Design review of an antibody Fv against energy transducer TonB

The target is energy transducer TonB from Sphingomonadales: MSSALELYRAALWRQIDAHRPRGVTMRGTAMIRFRLSPDGALIEATVSRTSGLIQLDKIALRSVRQAAPFPQAPAGIADTQLTFEIPINFR

The starting Fv, with VH and VL each numbered sequentially: VH: QVQLVQSGAEVKKPGASVKVSCKASGYTFTDALINWVRQATGQGLEWMGGMIPANGATGYAQKFQGRVTMTTNTAISTAYMELSSLRSEDTAVYYCVRDTYTIVVRAGREPEDPWGQGTLVTVSS VL: QSVLTQPPSASGTPGQRVTISCSGSSSNIDFEDLSWYQQLPGTAPKLLIYSANKRPSGVPDRFSGSKSGTSASLAIGGLQSEDEADYYCAALDDGVEDPMVFGGGTRLTVL

Folding the sequences together gives this model.
């Protein structure tokens, strides 16, 4: 159960990272909290910790939204476990 | 139910400053971004900047960098926009706008993006 | 001027379908999160379409949005006299310091 959820989270992170816009020159990290339905649809996303720059926070949210829909959640994962928090780094 | 109510019209001379207030109600003030947009008479909409009330983070349009300051008083759910070194071309209606798309996405609930009623600022000698 | 280009005007007769385009000159414009606003004379703009093609409650289903590549379109079917207004597209542009940009606006005249 825990390892299935960890593998799922890692897959979500990779999909979001692939949708990060190229050419962003600002630097920082935004933490994004987002919730999925069991079928991988994005329900909501929010900035849980700002990078300190509105532009980076918006780009981070866009990356999560643009990555949706996500893969179906693993069997045996409760809906209450489908809230994730990930860092979006701009280096 | 979500409302943004702005301060009244202002008449200013060139070189002065103006501070427009925007009081929010009907939602948790720190859950959304506040944008400021202006519109000169008979012209289009121009984004000036935005801010996150939860932590005070701001982003200003390059055109206004150095002349605009956006602040909040979260205890009274109020955002402020101050524009300094006013010129006649700053004569416009200034709007505050709630923005839920860049911070919060909520399924089963549509975005509410009310605009304030607008504040006319007239700059004349 | 604007990185989002709209025709300055459009027109139609009652019952017609009219489209208003919004095209970007920058590859960093987020057309997946494009909004349309309706501004009736003497009033503040009102959100008409969000996320390129979604309608808030209270917006009639004769308004629809679409996107393709670096452009978006607002369609108004069954045109009515009360649709006479200015229409603006708005989007995030990652390529400039301004994270929100507006099109120049389209003035729609009915008849």

All structures and effects on binding described here are computed estimates, presumably reasonable ones, and none has been measured.

The first candidate is VH I52Y/VL D93V. VH I52, in CDR-H2, rests against target I54, while VL D93, in CDR-L3, has no lasting contact with the target. Predicted affinity shows no real departure from the starting design, which remains the running best. The tyrosine only grazes I54, the valine finds no partner, and VL N28 loses a backbone hydrogen bond to target R62. The larger ring seems to add no useful packing.

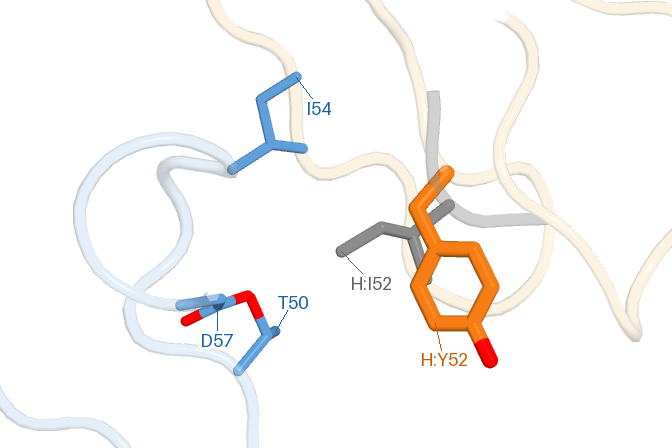
VH I52Y beside target T50, I54 and D57, with the old side chain in gray, the new one in orange and target residues in blue. These views use one predicted model apiece and draw its polar contacts as dashes; the text goes by what most predictions agree on, which may be fewer bonds.

In VL E32D/D94Y, the CDR-L1 glutamate starts without a stable contact, whereas D94 in CDR-L3 lies against target P21, I59 and R62 and forms a salt bridge with that arginine. Once this variant is adopted, the binder is predicted to hold the target more tightly, and both substitutions are carried forward. Y94 gives up the salt bridge and covers target P21, V24 and I59. D32 just brushes target Q66, and the VL N28 backbone bond to R62 disappears. Burying an aromatic ring on a nonpolar patch is the likely benefit, though this pair cannot apportion the credit.

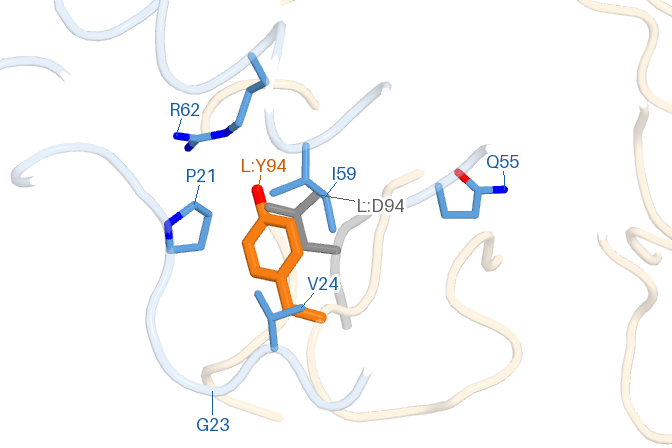
VL D94Y among target P21, G23, V24, Q55, I59 and R62.

VL Y94K puts a lysine in place of the ring that covers target P21, V24 and I59. According to the structural model, this decreases binding, so Y94 stays. The lysine loses that packing and brings its positive charge near target R62. Both the uncovered patch and the repulsion probably count against it.

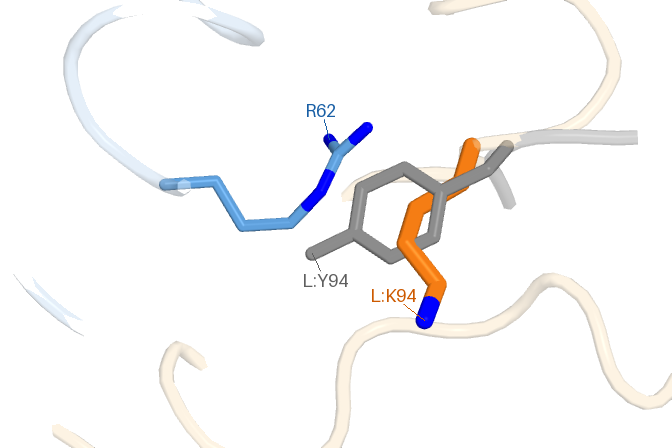
VL Y94K near target R62, with the previous binder overlaid on the new pose.

VH G50M adds a side chain at a CDR-H2 glycine that only skims target I54. The affinity prediction is a decline from the running best, and the glycine is kept. The methionine does pack against I54, so the contacts do not explain the loss. There may be too little room within the antibody for so large a residue.

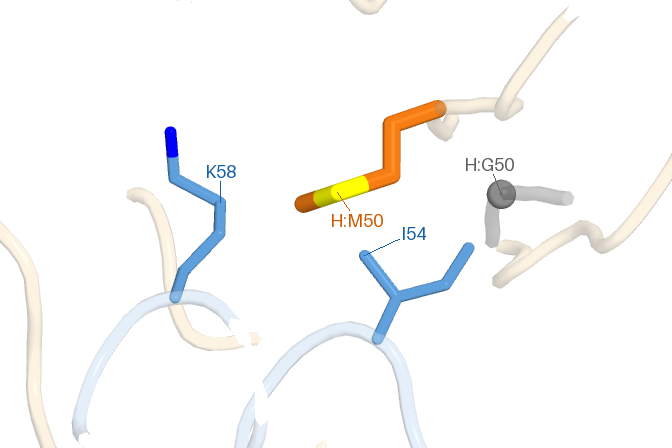
VH G50M beside target I54 and K58.

VH Y101R/I103V changes two CDR-H3 residues. Y101 sits on target V47 and D57 and hydrogen-bonds to D57, while I103 pairs its backbone with target A45 and leans on target L61 and R65. With both substitutions in place, the binder is expected to bind more loosely, and neither is retained. R101 makes a backbone hydrogen bond to R65 but also sets two positive charges close together. V103 now pairs with V47, and VH V104 and R106 gain contacts with target T46 and E44, respectively. The loop appears to slide along the target's strand, and its new contacts may not repay the repulsion and the lost ring.

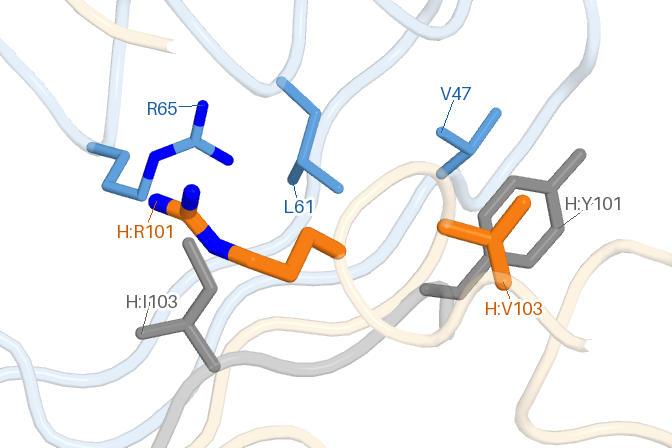
VH Y101R/I103V with target V47, L61 and R65, the previous binder overlaid on the new pose.

VH Y101H/R106N again replaces the tyrosine on target V47 and D57, together with a CDR-H3 arginine that rests on target I43. The model predicts a large decrease in binding, and the running best stands. The variant cannot be placed on the target with confidence, so there are no new contacts to interpret and neither substitution can be singled out.

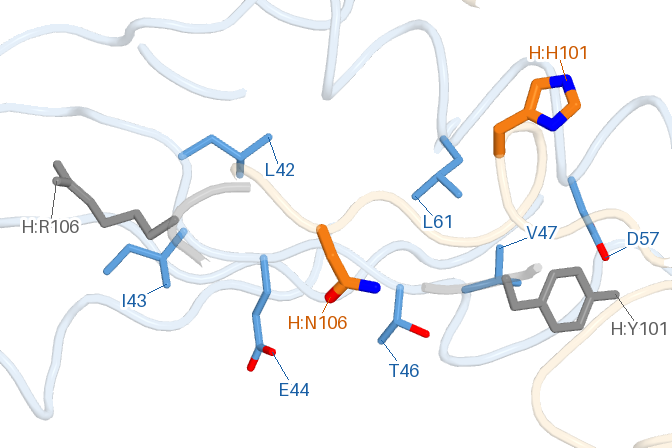
VH Y101H/R106N overlaid on the earlier design's pose, with target residues including I43, E44, V47 and D57.

In VH N55Q/VL D33R, the CDR-H2 asparagine lightly touches target T50, and the CDR-L1 aspartate forms a salt bridge with target R65. Computed affinity falls below the running best, so the pair is dropped. Q55 settles against T50, and R33 lies against R65, positive beside positive. VL D30 picks up a salt bridge to R65 and VL Y94 reaches target R62, but the charge reversal plausibly outweighs these gains.

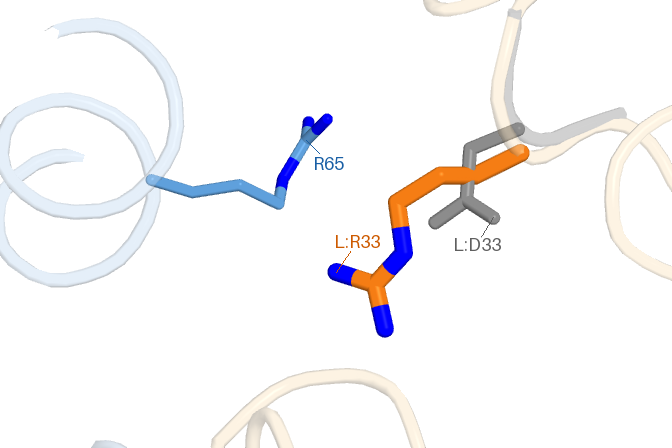
VL D33R beside target R65, with the previous binder overlaid on the new pose.

VH V104Y/VL P99L alters both CDR3 loops. The valine makes only glancing contact with target I43 and E44, and the proline sits against target Q55. Once these are adopted, predicted binding is tighter, and both join the running best. Y104 lies along E44 and hydrogen-bonds to it, while L99 spans target I54, Q55 and K58. VH I103 gains backbone hydrogen bonds with target T46 and V47, although VH V105 leaves target L42. Firmer strand pairing, wider coverage of the helix, or both could account for the gain.

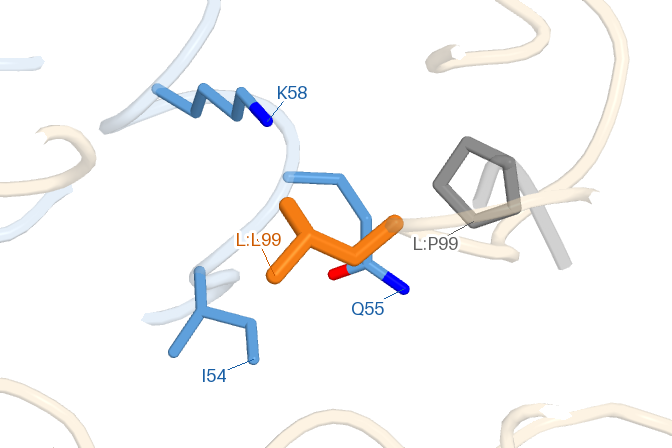
VL P99L with target I54, Q55 and K58, the previous binder overlaid on the new pose.

VL Y94D restores the original aspartate in place of the tyrosine on target P21, V24 and I59. In the structural model this decreases binding, and the tyrosine is retained. The aspartate recovers its salt bridge with target R62 and still touches P21 and I59, but misses V24. VL D32 loses its own bridge to R62, VL L92 leaves I59, and VH I103 loses its pairing with target V47. This single substitution shows that Y94 contributes in its own right, probably because covering the patch is worth more here than an ion pair.

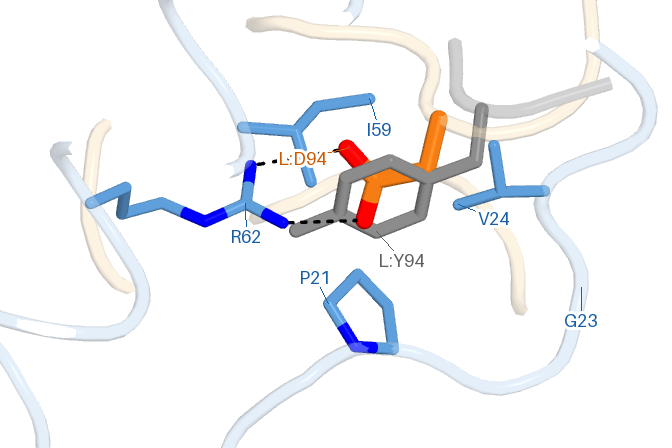
VL Y94D among target P21, G23, V24, I59 and R62.

VL G95P replaces a CDR-L3 glycine that brushes G23 and T25 in a target loop. Predicted affinity is about level with the running best, which is unchanged. The proline only grazes G23. CDR-H2 gains packing on target T50 and G52, while VL loses contacts with target Q55, I59 and R62, so the changes may cancel.

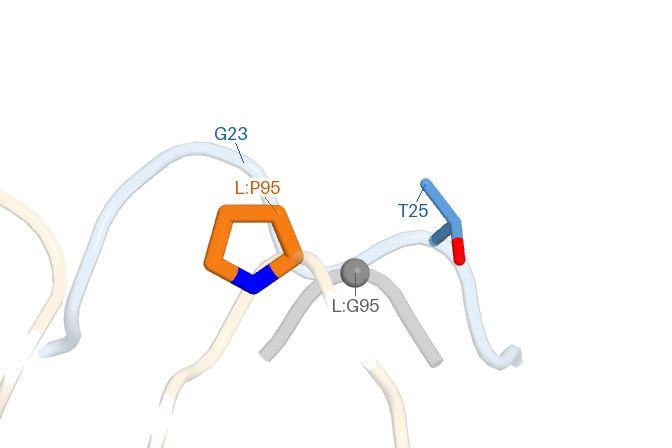
VL G95P beside target G23 and T25.

VH L33D puts an acid where a CDR-H1 leucine meets target I54. The resulting binder is expected to bind much as before, and the leucine stays. The aspartate keeps the I54 contact and adds a salt bridge to target K58, and CDR-H2 packs more widely. Against that, VH I103 loses its pairing with target V47, and VH Y104 and VL L92 lose some packing. Those losses, with the cost of stripping water from a charge, may offset the bridge.

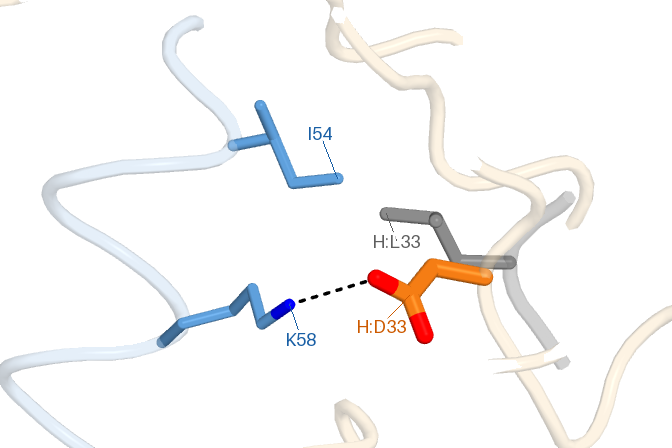
VH L33D beside target I54 and K58.

VH I52L swaps the isoleucine resting on target I54 for its isomer. According to the model, binding is essentially unaffected, and the substitution is not carried forward. Like the earlier tyrosine, the leucine makes only faint contact with I54, which suggests that close packing from this position contributes little.

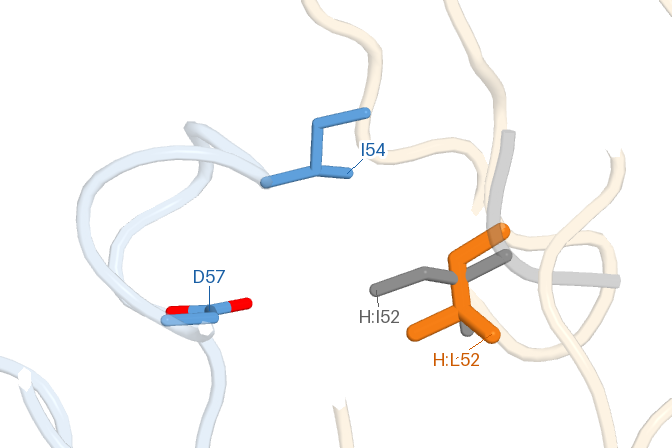
VH I52L beside target I54 and D57.

VH T102F enlarges a CDR-H3 threonine that lies against target K58. The affinity estimate declines from the running best, so T102 remains. The ring reaches target I54, D57 and K58, and VL Y94 gains contact with target R62. However, VH I103 loses its backbone bonds to target T46 and V47, and VH Y101 leaves target R65. The added bulk probably levers the loop away from the strand.

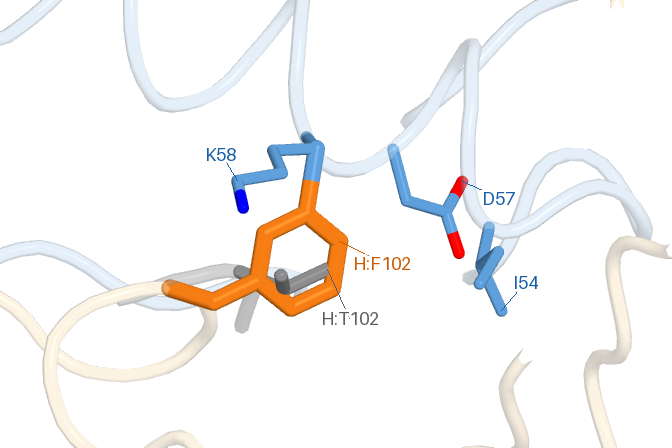
VH T102F with target I54, D57 and K58.

VL N28H/D98R changes two peripheral residues: N28 in CDR-L1 skims target R22 and G23, and D98 in CDR-L3 skims target Q55. With this pair, modelled binding is looser, and neither is kept. The histidine rests on G23, the arginine has no settled partner, and VH I103 loses its pairing with target V47. Extra positive charge may suit this basic surface poorly, but the cause is not isolated.

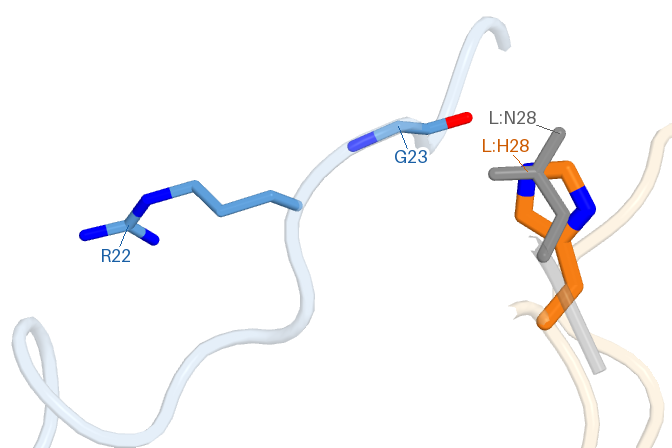
VL N28H beside target R22 and G23.

VL G95L returns to the glycine that brushes target G23 and T25. The structural model indicates increased binding, and L95 enters the running best. The leucine packs against G23. In CDR-L1, F31 gains contact with target P21 and I59 and D30 gains a backbone hydrogen bond to target Q66, while the D30 bridge to target R62 and the VH Y101 contact with target R65 are lost. Leucine seems to supply a nonpolar reach that the compact proline lacks, and may help seat CDR-L1.

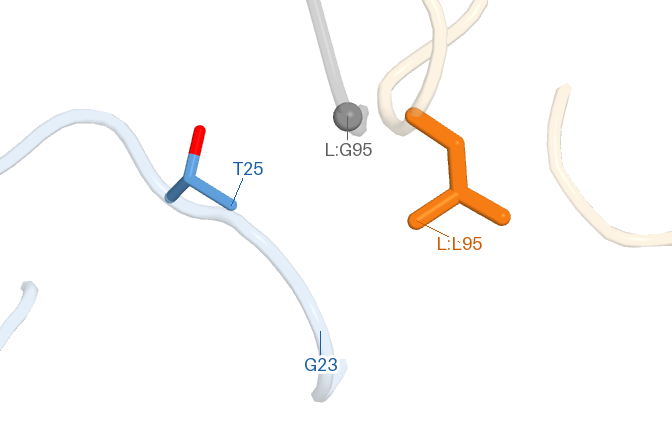
VL G95L beside target G23 and T25.

In VH R106L/VL N28D, the arginine being replaced now rests on target E44, and the asparagine has no persistent contact. Predicted affinity drops far below the running best, and both are discarded. L106 still touches E44, and D28 finds no partner. VL D30 trades its bond to target Q66 for a bridge to target R62, and VL F31 leaves target P21 and I59. The shift in CDR-L1 and the removal of a positive charge beside E44 could both contribute.

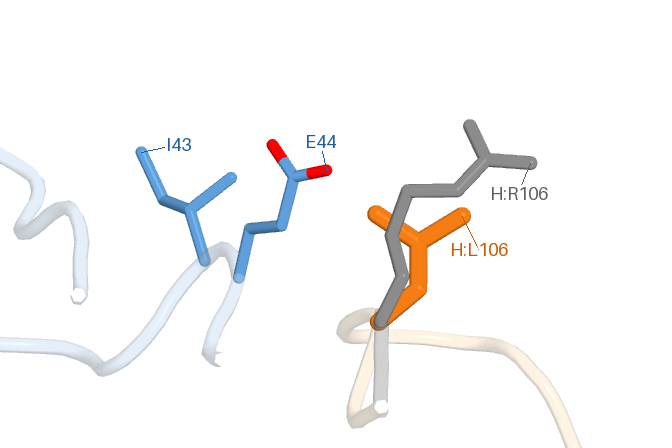
VH R106L beside target I43 and E44.

VL L92F/E97R alters two CDR-L3 contacts. L92 lies on target K58 and I59. E97 hydrogen-bonds to target T25 and the backbone of T25 and M26, rests on M26, and makes a backbone bond to target Q55. Once both are substituted, the binder is predicted to bind about as before, so the running best holds. F92 adds contact with Q55. R97 loses the bonds to the loop's backbone but keeps the other contacts and also leans on Q55, while VL D30 loses its bond to target Q66. Added packing may balance the lost hydrogen bonds.

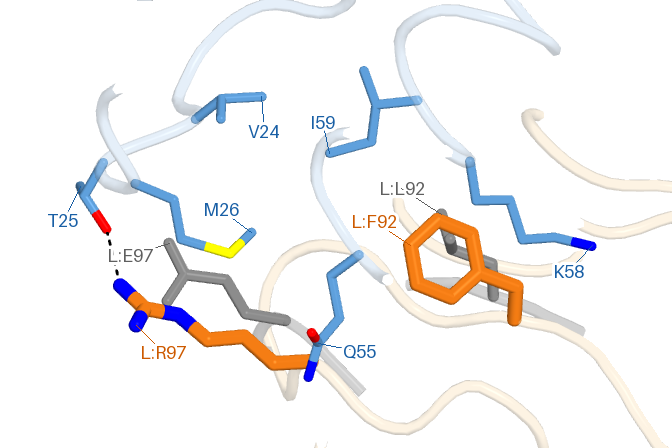
VL L92F/E97R with target V24, T25, M26, Q55, K58 and I59.

VL N28D alone changes the CDR-L1 asparagine that has no stable hold on the target. According to the model it decreases binding, and N28 is kept. The aspartate also stays clear of the target, yet VL F31 again leaves target P21 and I59 and VL D30 loses its bond to target Q66. New salt bridges from VL D30 to target R62 and from VL D33 to target K58 do not appear to compensate, so N28 may help shape its loop. The decline is smaller than with VH R106L included, suggesting that losing the arginine carries its own cost.

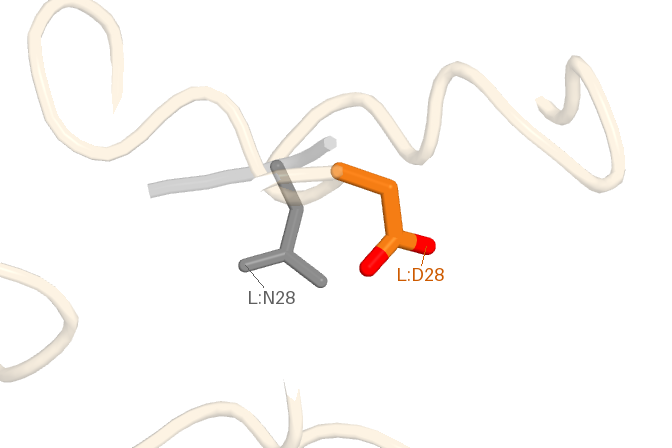
VL N28D with the previous binder overlaid on the new pose and no target residue near enough to draw.

The best design overall carries VH V104Y and VL E32D/D94Y/G95L/P99L. It is predicted to bind far better than the start, with moderate confidence in the modelled interface.

Its sequence is: VH: QVQLVQSGAEVKKPGASVKVSCKASGYTFTDALINWVRQATGQGLEWMGGMIPANGATGYAQKFQGRVTMTTNTAISTAYMELSSLRSEDTAVYYCVRDTYTIYVRAGREPEDPWGQGTLVTVSS VL: QSVLTQPPSASGTPGQRVTISCSGSSSNIDFDDLSWYQQLPGTAPKLLIYSANKRPSGVPDRFSGSKSGTSASLAIGGLQSEDEADYYCAALDYLVEDLMVFGGGTRLTVL

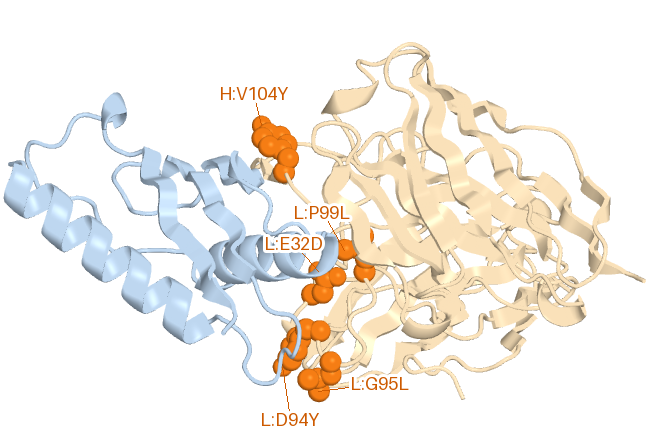
The whole final complex, with the target in pale blue, the binder in pale orange and side chains that differ from the start as orange spheres.

The predictions favor a binder that covers the target's nonpolar patch at P21, V24 and I59 with aromatic side chains, here VL Y94 and F31, and sets a leucine at VL 95 against target G23. Y94 and L95 have the clearest support, because single substitutions test them. The predictions also favor CDR-H3 pairing its backbone with target I43, A45 and V47 through VH A107, V105 and I103. A tyrosine at VH 104 on target E44 and a leucine at VL 99 on target I54 and K58 are supported only as a pair. Acidic VL D32 and D33 complement the basic helix face of target K58, R62 and R65, while VH 33 and 52, beside target I54, tolerate the substitutions tried.

The predictions argue against positive charge near target R62 and R65, bulk at VH 50 or 102, and an aspartate at VL 28. VH Y101 and R106 are best left in place, although neither is tested alone. An added salt bridge or a larger contact is not expected to help if it costs the strand pairing or the aromatic cover of the nonpolar patch.